# Substitutions in an antibody Fv modelled against a DUF1844 protein

The target is a DUF1844 domain-containing protein from Desulfovibrionales.

Target sequence: MSEDGQDDLKCVCSDLPQLDFGTFVLSMSSSALVHLGDVPEPESGRIVKNIPAAKQTIDILCMLESKTRGNLTDQESRLLRDMLFELRMKYVQHTD

Starting Fv, with each chain numbered sequentially: VH: EVQLQQSGPELVKPGASVKVSCKASGYNFNENFMYWVKQSHGKSLEWIGYILPFFGLTSYNQKFKGKATLTVDKSSSTAFMHLNSLTSEDSAVYYCARAESLRHGGMDYWGQGTSVTVSS VL: DIVLTQSPASLAVSLGQRATISCKASQSLKYDGDDLLNWYQQKPGQPPKLLIYAASNLGSAIPARFSGSGSGTDFTLNIHPVQEEDAATYYCQQVRGSPRTFGGGTKLEIK

Folding the sequences together gives this model.
């Protein structure tokens, strides 16, 4: 709680498989594409649409773009913007 | 220096399958989009789809869903396109191409192309 | 699908003159202030080569005699002065919509 958690949190996360912002964005993007029906659900291998869940996932990524502004590397920022562009384009295709 | 080296020409019979490879070097393979493009003789270019190697994340032109399957082998920095159930309409030159961005920058490096000929 | 119509289908231009190639889109290609239209050059037996991205930005190591202009639905590639090595087919491409689509091509010949 009150100890400087920055180093402690980083150490705990470093003992797990490498997690970075790019990996997180790609994971969220994959989930959105699954919900849009563009990618088969990993466990079942079937196409299962859930457009409201896709919208929610895209909205989360939009919020993250705003909250992380000025704190991303150029590569991270490009990836996030690219995935949002693709997801928004595909979302429109599924909703008229 | 960015290079995309594609596998050699294929001559196949109708109904067969073919797997085209595209070996990348000189850049971060996992974090850049790899596009695949078809060019039939005397015709324009058609976008097949892309793959982002990091997760094997794919997006396809609806026209090529079921025909083409895009995969990668991250350890060898190689992208693959599998074409199934080939017909004469699948005869074309197929290109892989890198893009750093889906909306900005274009396809700035291209493989040399792989000729696929389906003879009846 | 967004259709890109190129004109002319072919043209012949004398060395040193200006070549002008048009690409018209069936829908606006504008997104967030950018026009998402690229131009490629393709010589026989070679892959396409990126010339222009986002309507007017010059690709890496592309000579300044190539320029792109236009917005929305109407785009132009200009080559001035035309040189012998510019004999090729030129394609526009949009990346605004899915699927990405290409124009039908314009063949440039040197008189």
């Amino acid at each position: 709680m009150s100890e400087d958690g920055q180093d402690d949190l980083k150490c705990v996360c470093s003992d797990l498989p490498q997690l970075d912002f790019g990996t997180f964005v790609l994971s969220m993007s994959s989930s959105a594409l699954v919900h849009l029906g563009d990618v088969p659900e990993p466990e079942s291998g079937r196409i299962v649409k859930n457009i409201p869940a896709a919208k929610q996932t895209i909205d989360i990524l939009c919020m993250l773009e705003s909250k992380t502004r000025g704190n991303l590397t150029d590569q991270e920022s490009r990836l996030l913007r690219d995935m949002l562009f693709e997801l928004r384009m595909k979302y429109v295709q599924h909703t008229d | 220096e960015v290079q995309l080296q594609q596998s050699g020409p294929e001559l196949v019979k109708p109904g067969a399958s073919v797997k085209v490879s595209c070996k990348a070097s000189g850049y971060n393979f996992n974090e850049n989009f790899m596009y695949w493009v078809k060019q039939s003789h005397g015709k324009s270019l058609e976008w097949i789809g892309y793959i982002l190697p990091f997760f094997g994340l794919t997006s396809y032109n609806q026209k090529f869903k079921g025909k083409a399957t895009l995969t990668v082998d991250k350890s060898s920095s190689t992208a693959f396109m599998h074409l199934n159930s080939l017909t004469s309409e699948d005869s074309a030159v197929y290109y892989c191409a890198r893009a750093e961005s889906l909306r900005h920058g274009g396809m700035d490096y291209w493989g040399q192309g792989t000729s696929v000929t389906v003879s009846s | 699908d967004i259709v890109l119509t190129q004109s002319p289908a072919s043209l012949a231009v004398s060395l040193g003159q200006r070549a002008t190639i048009s690409c018209k889109a069936s829908q606006s290609l504008k997104y967030d202030g950018d026009d998402l239209l690229n131009w490629y050059q393709q010589k026989p037996g070679q892959p396409p080569k990126l010339l222009i991205y986002a309507a007017s930005n010059l690709g890496s190591a592309i000579p300044a005699r190539f320029s792109g202009s236009g917005s929305g639905t109407d785009f132009t590639l200009n080559i001035h002065p035309v040189q012998e090595e510019d004999a090729a087919t030129y394609y526009c491409q949009q990346v605004r919509g899915s699927p990405r689509t290409f124009g039908g091509g314009t063949k440039l010949e040197i008189k």

All structures and changes in binding described here are computed predictions, and none has been measured.

## Light-chain L to A at position 36

Light-chain L36, in CDR-L1, rests against target F85. With alanine in its place, the variant is predicted to bind far worse than the starting design, the initial reference. No reliable pose emerges, but a methyl group is probably too short to cover the phenyl ring.

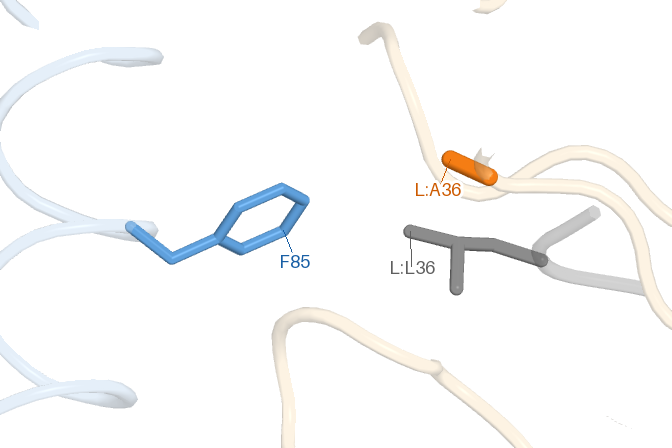
Light-chain L to A at position 36 beside target F85, with the old side chain gray, the new one orange and target residues blue. Only one of the repeated predictions is pictured each time, with dashes for its possible hydrogen bonds; the text goes by what most predictions agree on, which may be fewer bonds.

## Heavy-chain L to R at position 102

In CDR-H3, heavy-chain L102 lies against target D82 and E86, and its backbone hydrogen-bonds to D82. Predicted binding is far worse with arginine, and the complex cannot be modelled with confidence. Despite the neighboring acids, the site may lack room for a long, charged side chain.

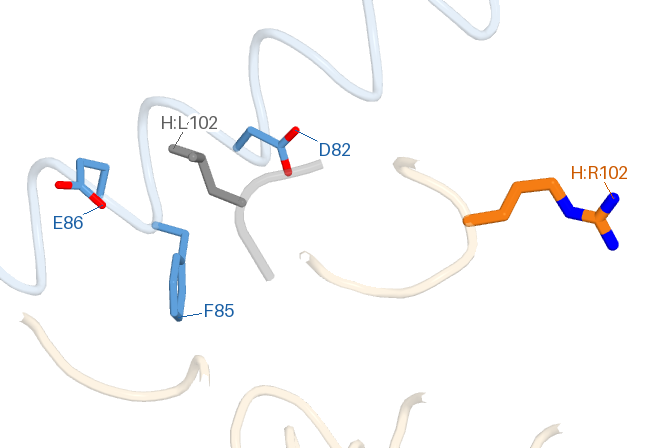
Heavy-chain L to R at position 102, overlaid on the reference pose near target D82, F85 and E86.

## Heavy-chain F to Y at position 55

Heavy-chain F55, in CDR-H2, contacts target L26 and S27. The tyrosine variant is predicted to bind better and becomes the reference. Y55 keeps those contacts and also reaches target S30, suggesting that a ring with a polar tip suits this mixture of leucine and serine.

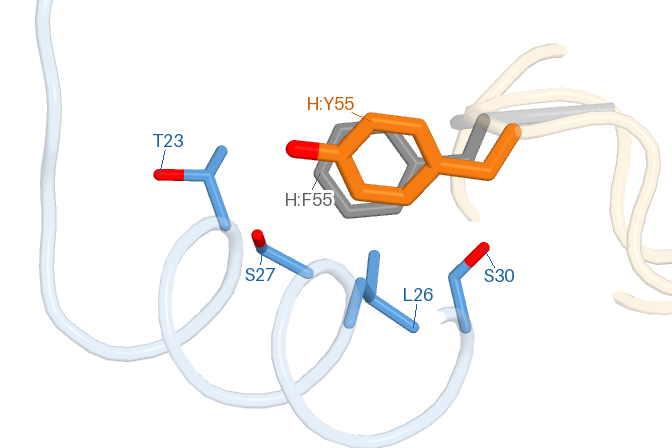
Heavy-chain F to Y at position 55, with target T23, L26, S27 and S30.

## Heavy-chain E to L at position 31 and E to D at position 100; light-chain Y to I at position 31

Heavy-chain E31 grazes target Q75, and heavy-chain E100 grazes target R78 and D82. Light-chain Y31 lies against target F85 and hydrogen-bonds to R88. Together, the substitutions are predicted to make binding far worse, leaving no dependable pose. Losing the tyrosine's ring and hydroxyl is a plausible cause, though its effect is not isolated.

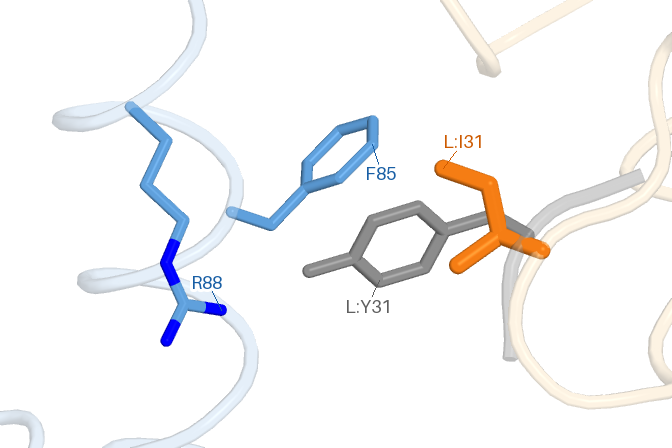
Light-chain Y to I at position 31, overlaid on the reference pose near target F85 and R88.

## Heavy-chain F to Y at position 33

Heavy-chain F33, in CDR-H1, sits against target M83. Tyrosine is predicted to bind better here, and this variant is the new reference. Y33 contacts target D82 instead and hydrogen-bonds to it, a likely source of the gain.

The surroundings shift too. Heavy-chain E31 settles against target Q75 and forms a salt bridge with R78, heavy-chain Y55 exchanges target S27 for G22, and heavy-chain F54 leaves target T23 and L26.

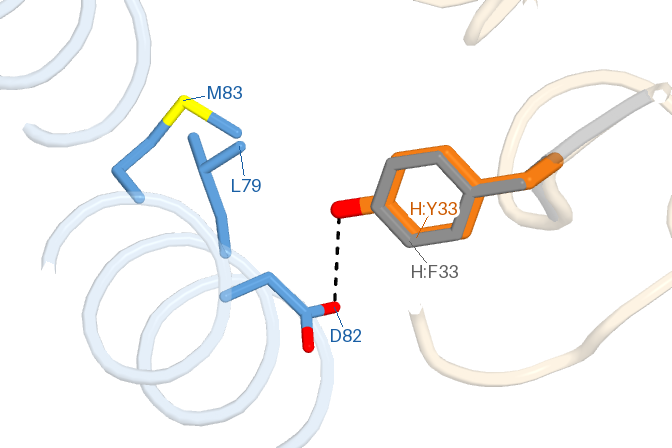
Heavy-chain F to Y at position 33, with the earlier binder overlaid on the new pose near target L79, D82 and M83.

## Light-chain R to P at position 100

Light-chain R100, in CDR-L3, forms a salt bridge with target E86. The proline variant is predicted to bind worse. P100 makes no lasting target contact, and heavy-chain R103 now lies near the like-charged target R81. The lost charge pair is the simplest explanation, although proline may also alter the loop.

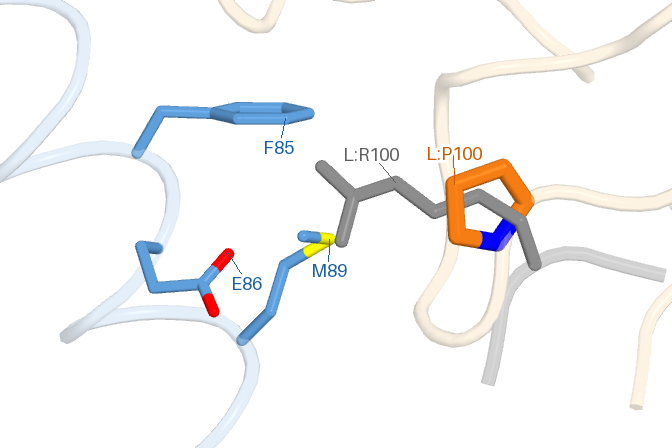
Light-chain R to P at position 100, with target F85, E86 and M89.

## Heavy-chain Y to S at position 50

Heavy-chain Y50, in CDR-H2, both leans on target E86 and hydrogen-bonds to it. Serine makes predicted binding far worse, and the pose becomes uncertain. It retains a hydroxyl, but probably cannot reach the carboxylate or fill the space left by the ring.

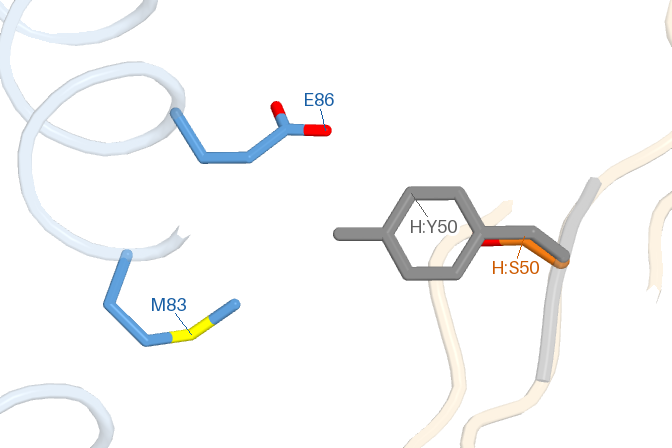
Heavy-chain Y to S at position 50, overlaid on the reference pose near target M83 and E86.

## Heavy-chain E to L at position 31

In the reference, heavy-chain E31 contacts target Q75 and holds R78 through a salt bridge and a backbone hydrogen bond. With leucine as the only substitution, the variant is predicted to bind worse.

L31 merely brushes target L26. Heavy-chain Y33 loses its hydrogen bond to target D82 and returns to M83, while heavy-chain Y55 leaves target G22 and L79. A polar residue at position 31 may help keep these loops in register.

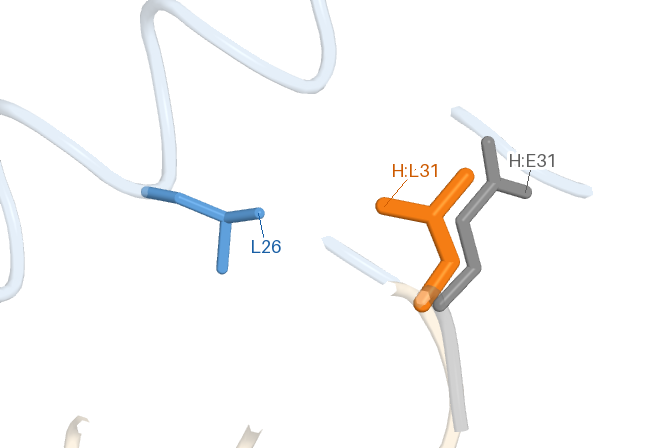
Heavy-chain E to L at position 31, with the earlier binder overlaid on the new pose near target L26.

## Heavy-chain Y to T at position 50

Threonine now replaces heavy-chain Y50, the ring that hydrogen-bonds to target E86. Binding is predicted to be worse. T50 has no persistent target contact, and a new salt bridge between heavy-chain R103 and target D82 does not appear to compensate. As with serine, short reach is the likely problem.

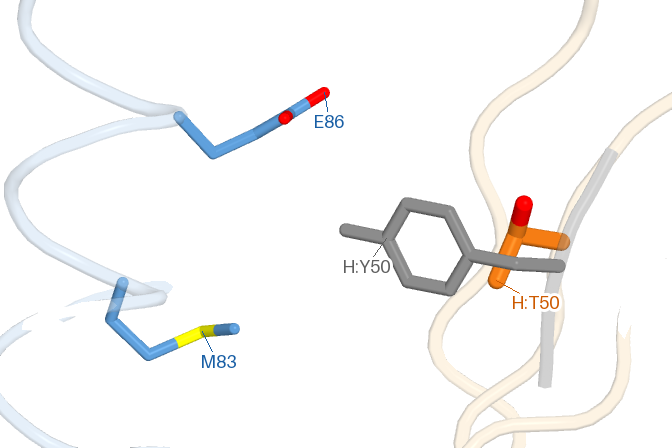
Heavy-chain Y to T at position 50, with target M83 and E86.

## Heavy-chain R to E at position 103; light-chain Y to F at position 31 and R to Y at position 100

Heavy-chain R103 and light-chain Y31 both contact target F85, with Y31 also touching and hydrogen-bonding to R88. Light-chain R100 pairs with target E86. The combined variant is predicted to bind far worse.

Heavy-chain E103 gains a salt bridge with target R81. However, light-chain F31, while adding target M89, cannot hydrogen-bond to R88, and light-chain Y100 offers target E86 only a neutral hydrogen bond. Heavy-chain S101 also releases target D82, and light-chain S98 releases M89 and Q93. These losses may outweigh the gains, but no single substitution can be blamed.

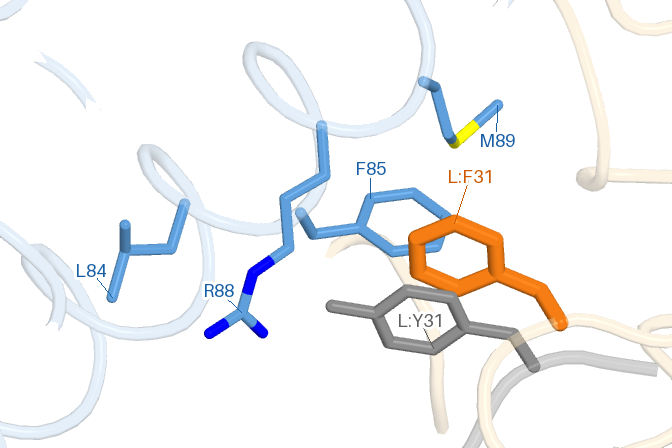
Light-chain Y to F at position 31, with target L84, F85, R88 and M89.

## Heavy-chain E to D at position 31

This substitution shortens heavy-chain E31, which contacts target Q75 and R78. The variant is predicted to bind about as well as the reference and is not kept. D31 lacks the R78 salt bridge but hydrogen-bonds to Q75, so one polar contact may stand in for another.

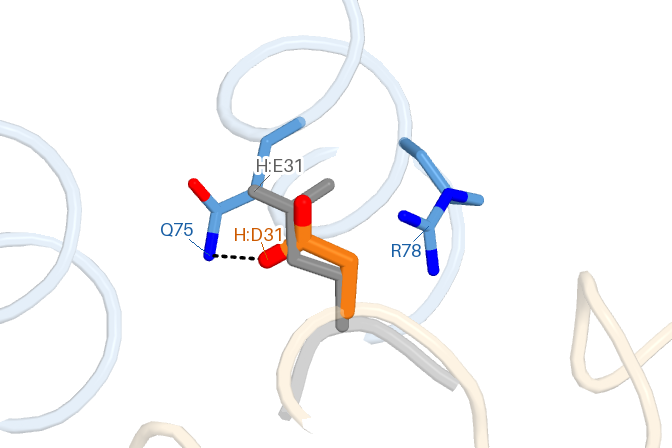
Heavy-chain E to D at position 31, with target Q75 and R78.

## Light-chain S to D at position 98

Light-chain S98, in CDR-L3, touches target M89 and makes a backbone hydrogen bond with Q93. Aspartate leaves predicted binding essentially unchanged, and the reference stands. D98 retains those contacts and adds a salt bridge with target K90, whose benefit may be offset by the cost of shedding water.

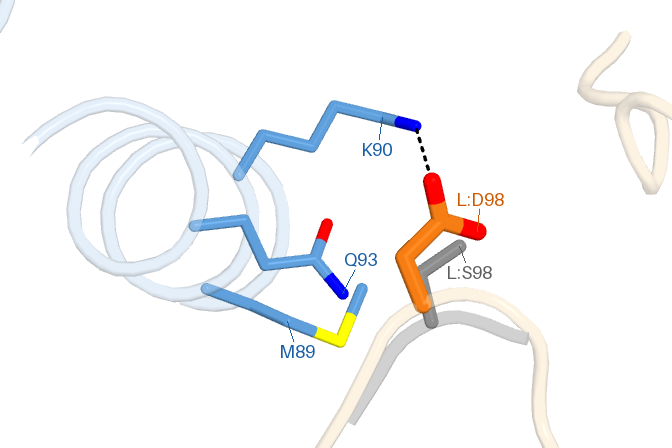
Light-chain S to D at position 98, with target M89, K90 and Q93.

## Heavy-chain L to W at position 57

Heavy-chain L57, in CDR-H2, rests on target L26 and M83. The tryptophan variant is predicted to bind better and takes over as the reference. W57 keeps these contacts and extends across target S29, S30 and L33. Its broad indole probably buries more of this uncharged helical surface.

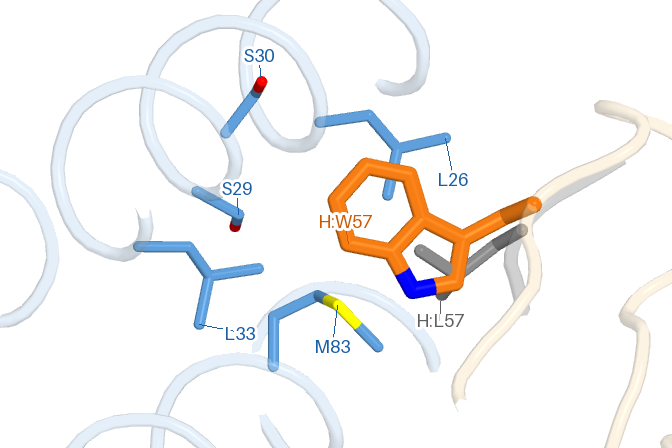
Heavy-chain L to W at position 57, with target L26, S29, S30, L33 and M83.

## Heavy-chain Y to R at position 33 and E to D at position 100; light-chain R to Y at position 100

Heavy-chain Y33 hydrogen-bonds to target D82, heavy-chain E100 skims target R78, and light-chain R100 pairs with target E86. Predicted binding is far worse for this combination, which yields no trustworthy pose. Disturbing the partners of both D82 and E86 may be responsible, although the individual effects cannot be separated.

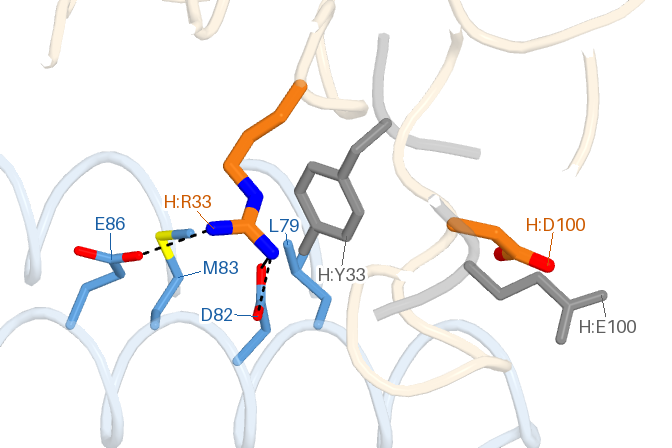
Heavy-chain Y to R at position 33 and E to D at position 100, with target L79, D82, M83 and E86.

## Heavy-chain E to D at position 31, L to Y at position 52 and F to Q at position 54

Heavy-chain E31 contacts target Q75 and pairs with R78, whereas heavy-chain L52 and F54 only graze target L79 and Q75, respectively. This variant is predicted to bind better, and all three substitutions enter the reference.

D31 preserves the glutamate's contacts, Y52 hydrogen-bonds to Q75 and lies against L79, and Q54 remains marginal. Heavy-chain Y55 also gains a hydrogen bond to target D20. Filling the space beside L79 is a plausible benefit, but neither Y52 nor Q54 is tested alone.

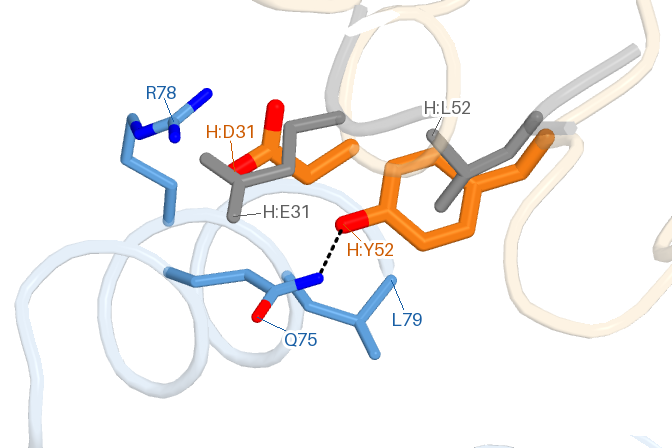
Heavy-chain E to D at position 31 and L to Y at position 52, with target Q75, R78 and L79.

## Light-chain V to L at position 95

Light-chain V95, in CDR-L3, makes only glancing contact with target F85. Leucine is predicted to bind much the same and is not retained. L95 just skirts target F85 and M89, probably too distant for the extra carbon to matter.

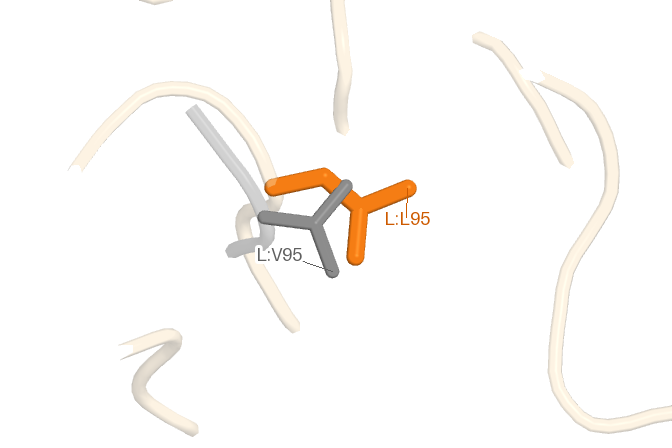
Light-chain V to L at position 95, with no target residue close enough to be drawn.

## Light-chain L to K at position 36, R to M at position 96 and G to R at position 97

Light-chain L36 rests on target F85. Light-chain R96 brushes target F85 and M89, and light-chain G97 brushes M89 and Q93. The combination makes no clear difference to predicted binding, so the reference is unchanged.

K36 still covers F85, M96 meets M89 and R97 meets Q93, while heavy-chain R103 gains a salt bridge with target D82. Lysine's long hydrocarbon stem may replace leucine where alanine cannot. The contacts do not explain why the additions bring no net gain.

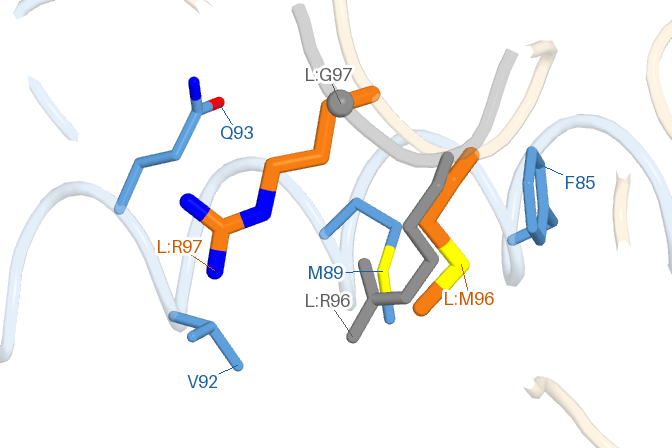
Light-chain G to R at position 97 and R to M at position 96, with target F85, M89, V92 and Q93.

## Heavy-chain D to S at position 31, Y to R at position 50 and R to K at position 103

Heavy-chain D31 contacts target Q75 and pairs with R78, heavy-chain Y50 hydrogen-bonds to target E86, and heavy-chain R103 lies on target F85. The variant is predicted to bind far worse.

R50 forms a salt bridge with E86, and K103 contacts target R81 and F85, but S31 keeps only Q75. Heavy-chain W57 also moves off target S29, S30 and L33 toward L79. This displacement and the lost R78 pairing could explain the decline, which cannot be assigned to one substitution.

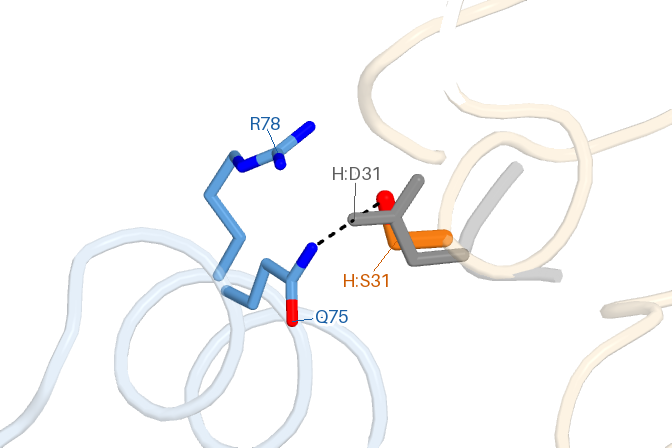
Heavy-chain D to S at position 31, with target Q75 and R78.

## Final design and the target's preferences

The best design carries heavy-chain D31, Y33, Y52, Q54, Y55 and W57 with the original light chain. It is predicted to bind far better than the starting Fv, with a confidently modelled interface.

Final sequence: VH: EVQLQQSGPELVKPGASVKVSCKASGYNFNDNYMYWVKQSHGKSLEWIGYIYPQYGWTSYNQKFKGKATLTVDKSSSTAFMHLNSLTSEDSAVYYCARAESLRHGGMDYWGQGTSVTVSS VL: DIVLTQSPASLAVSLGQRATISCKASQSLKYDGDDLLNWYQQKPGQPPKLLIYAASNLGSAIPARFSGSGSGTDFTLNIHPVQEEDAATYYCQQVRGSPRTFGGGTKLEIK

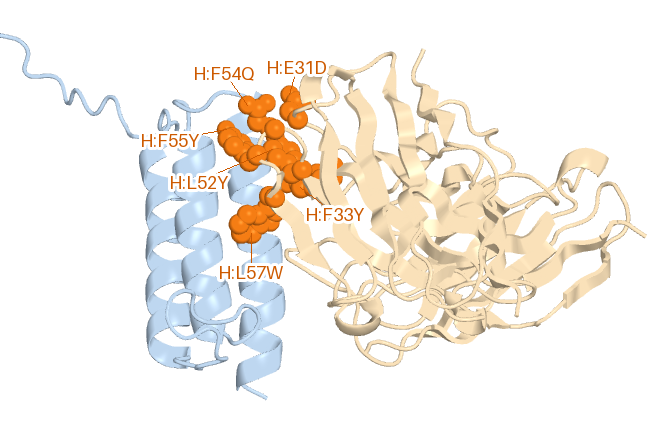
The final complex, with the target pale blue, the binder pale orange and side chains that differ from the start as orange spheres.

The predictions favor large aromatic residues on the target surface formed by L26, L33, L79 and M83. Heavy-chain W57 supplies breadth, while heavy-chain Y55 and Y52 combine packing with hydrogen bonds to target D20 and Q75. Next to target Q75 and R78, either acid is tolerated at heavy-chain position 31.

The target's D82 and E86 appear to need well-placed hydrogen-bond donors. Heavy-chain Y33, S101 and the L102 backbone serve D82, while heavy-chain Y50 and light-chain R100 serve E86. Target F85 is covered by light-chain Y31 and L36 and heavy-chain R103, and the models favor a long side chain at light-chain position 36.

The predictions argue against short residues at heavy-chain position 50 or light-chain position 36, leucine at heavy-chain position 31, arginine at heavy-chain position 102 and proline at light-chain position 100. Extra contacts around target M89, K90 and Q93 offer little computed benefit, and a new salt bridge is not by itself a sign of better predicted binding.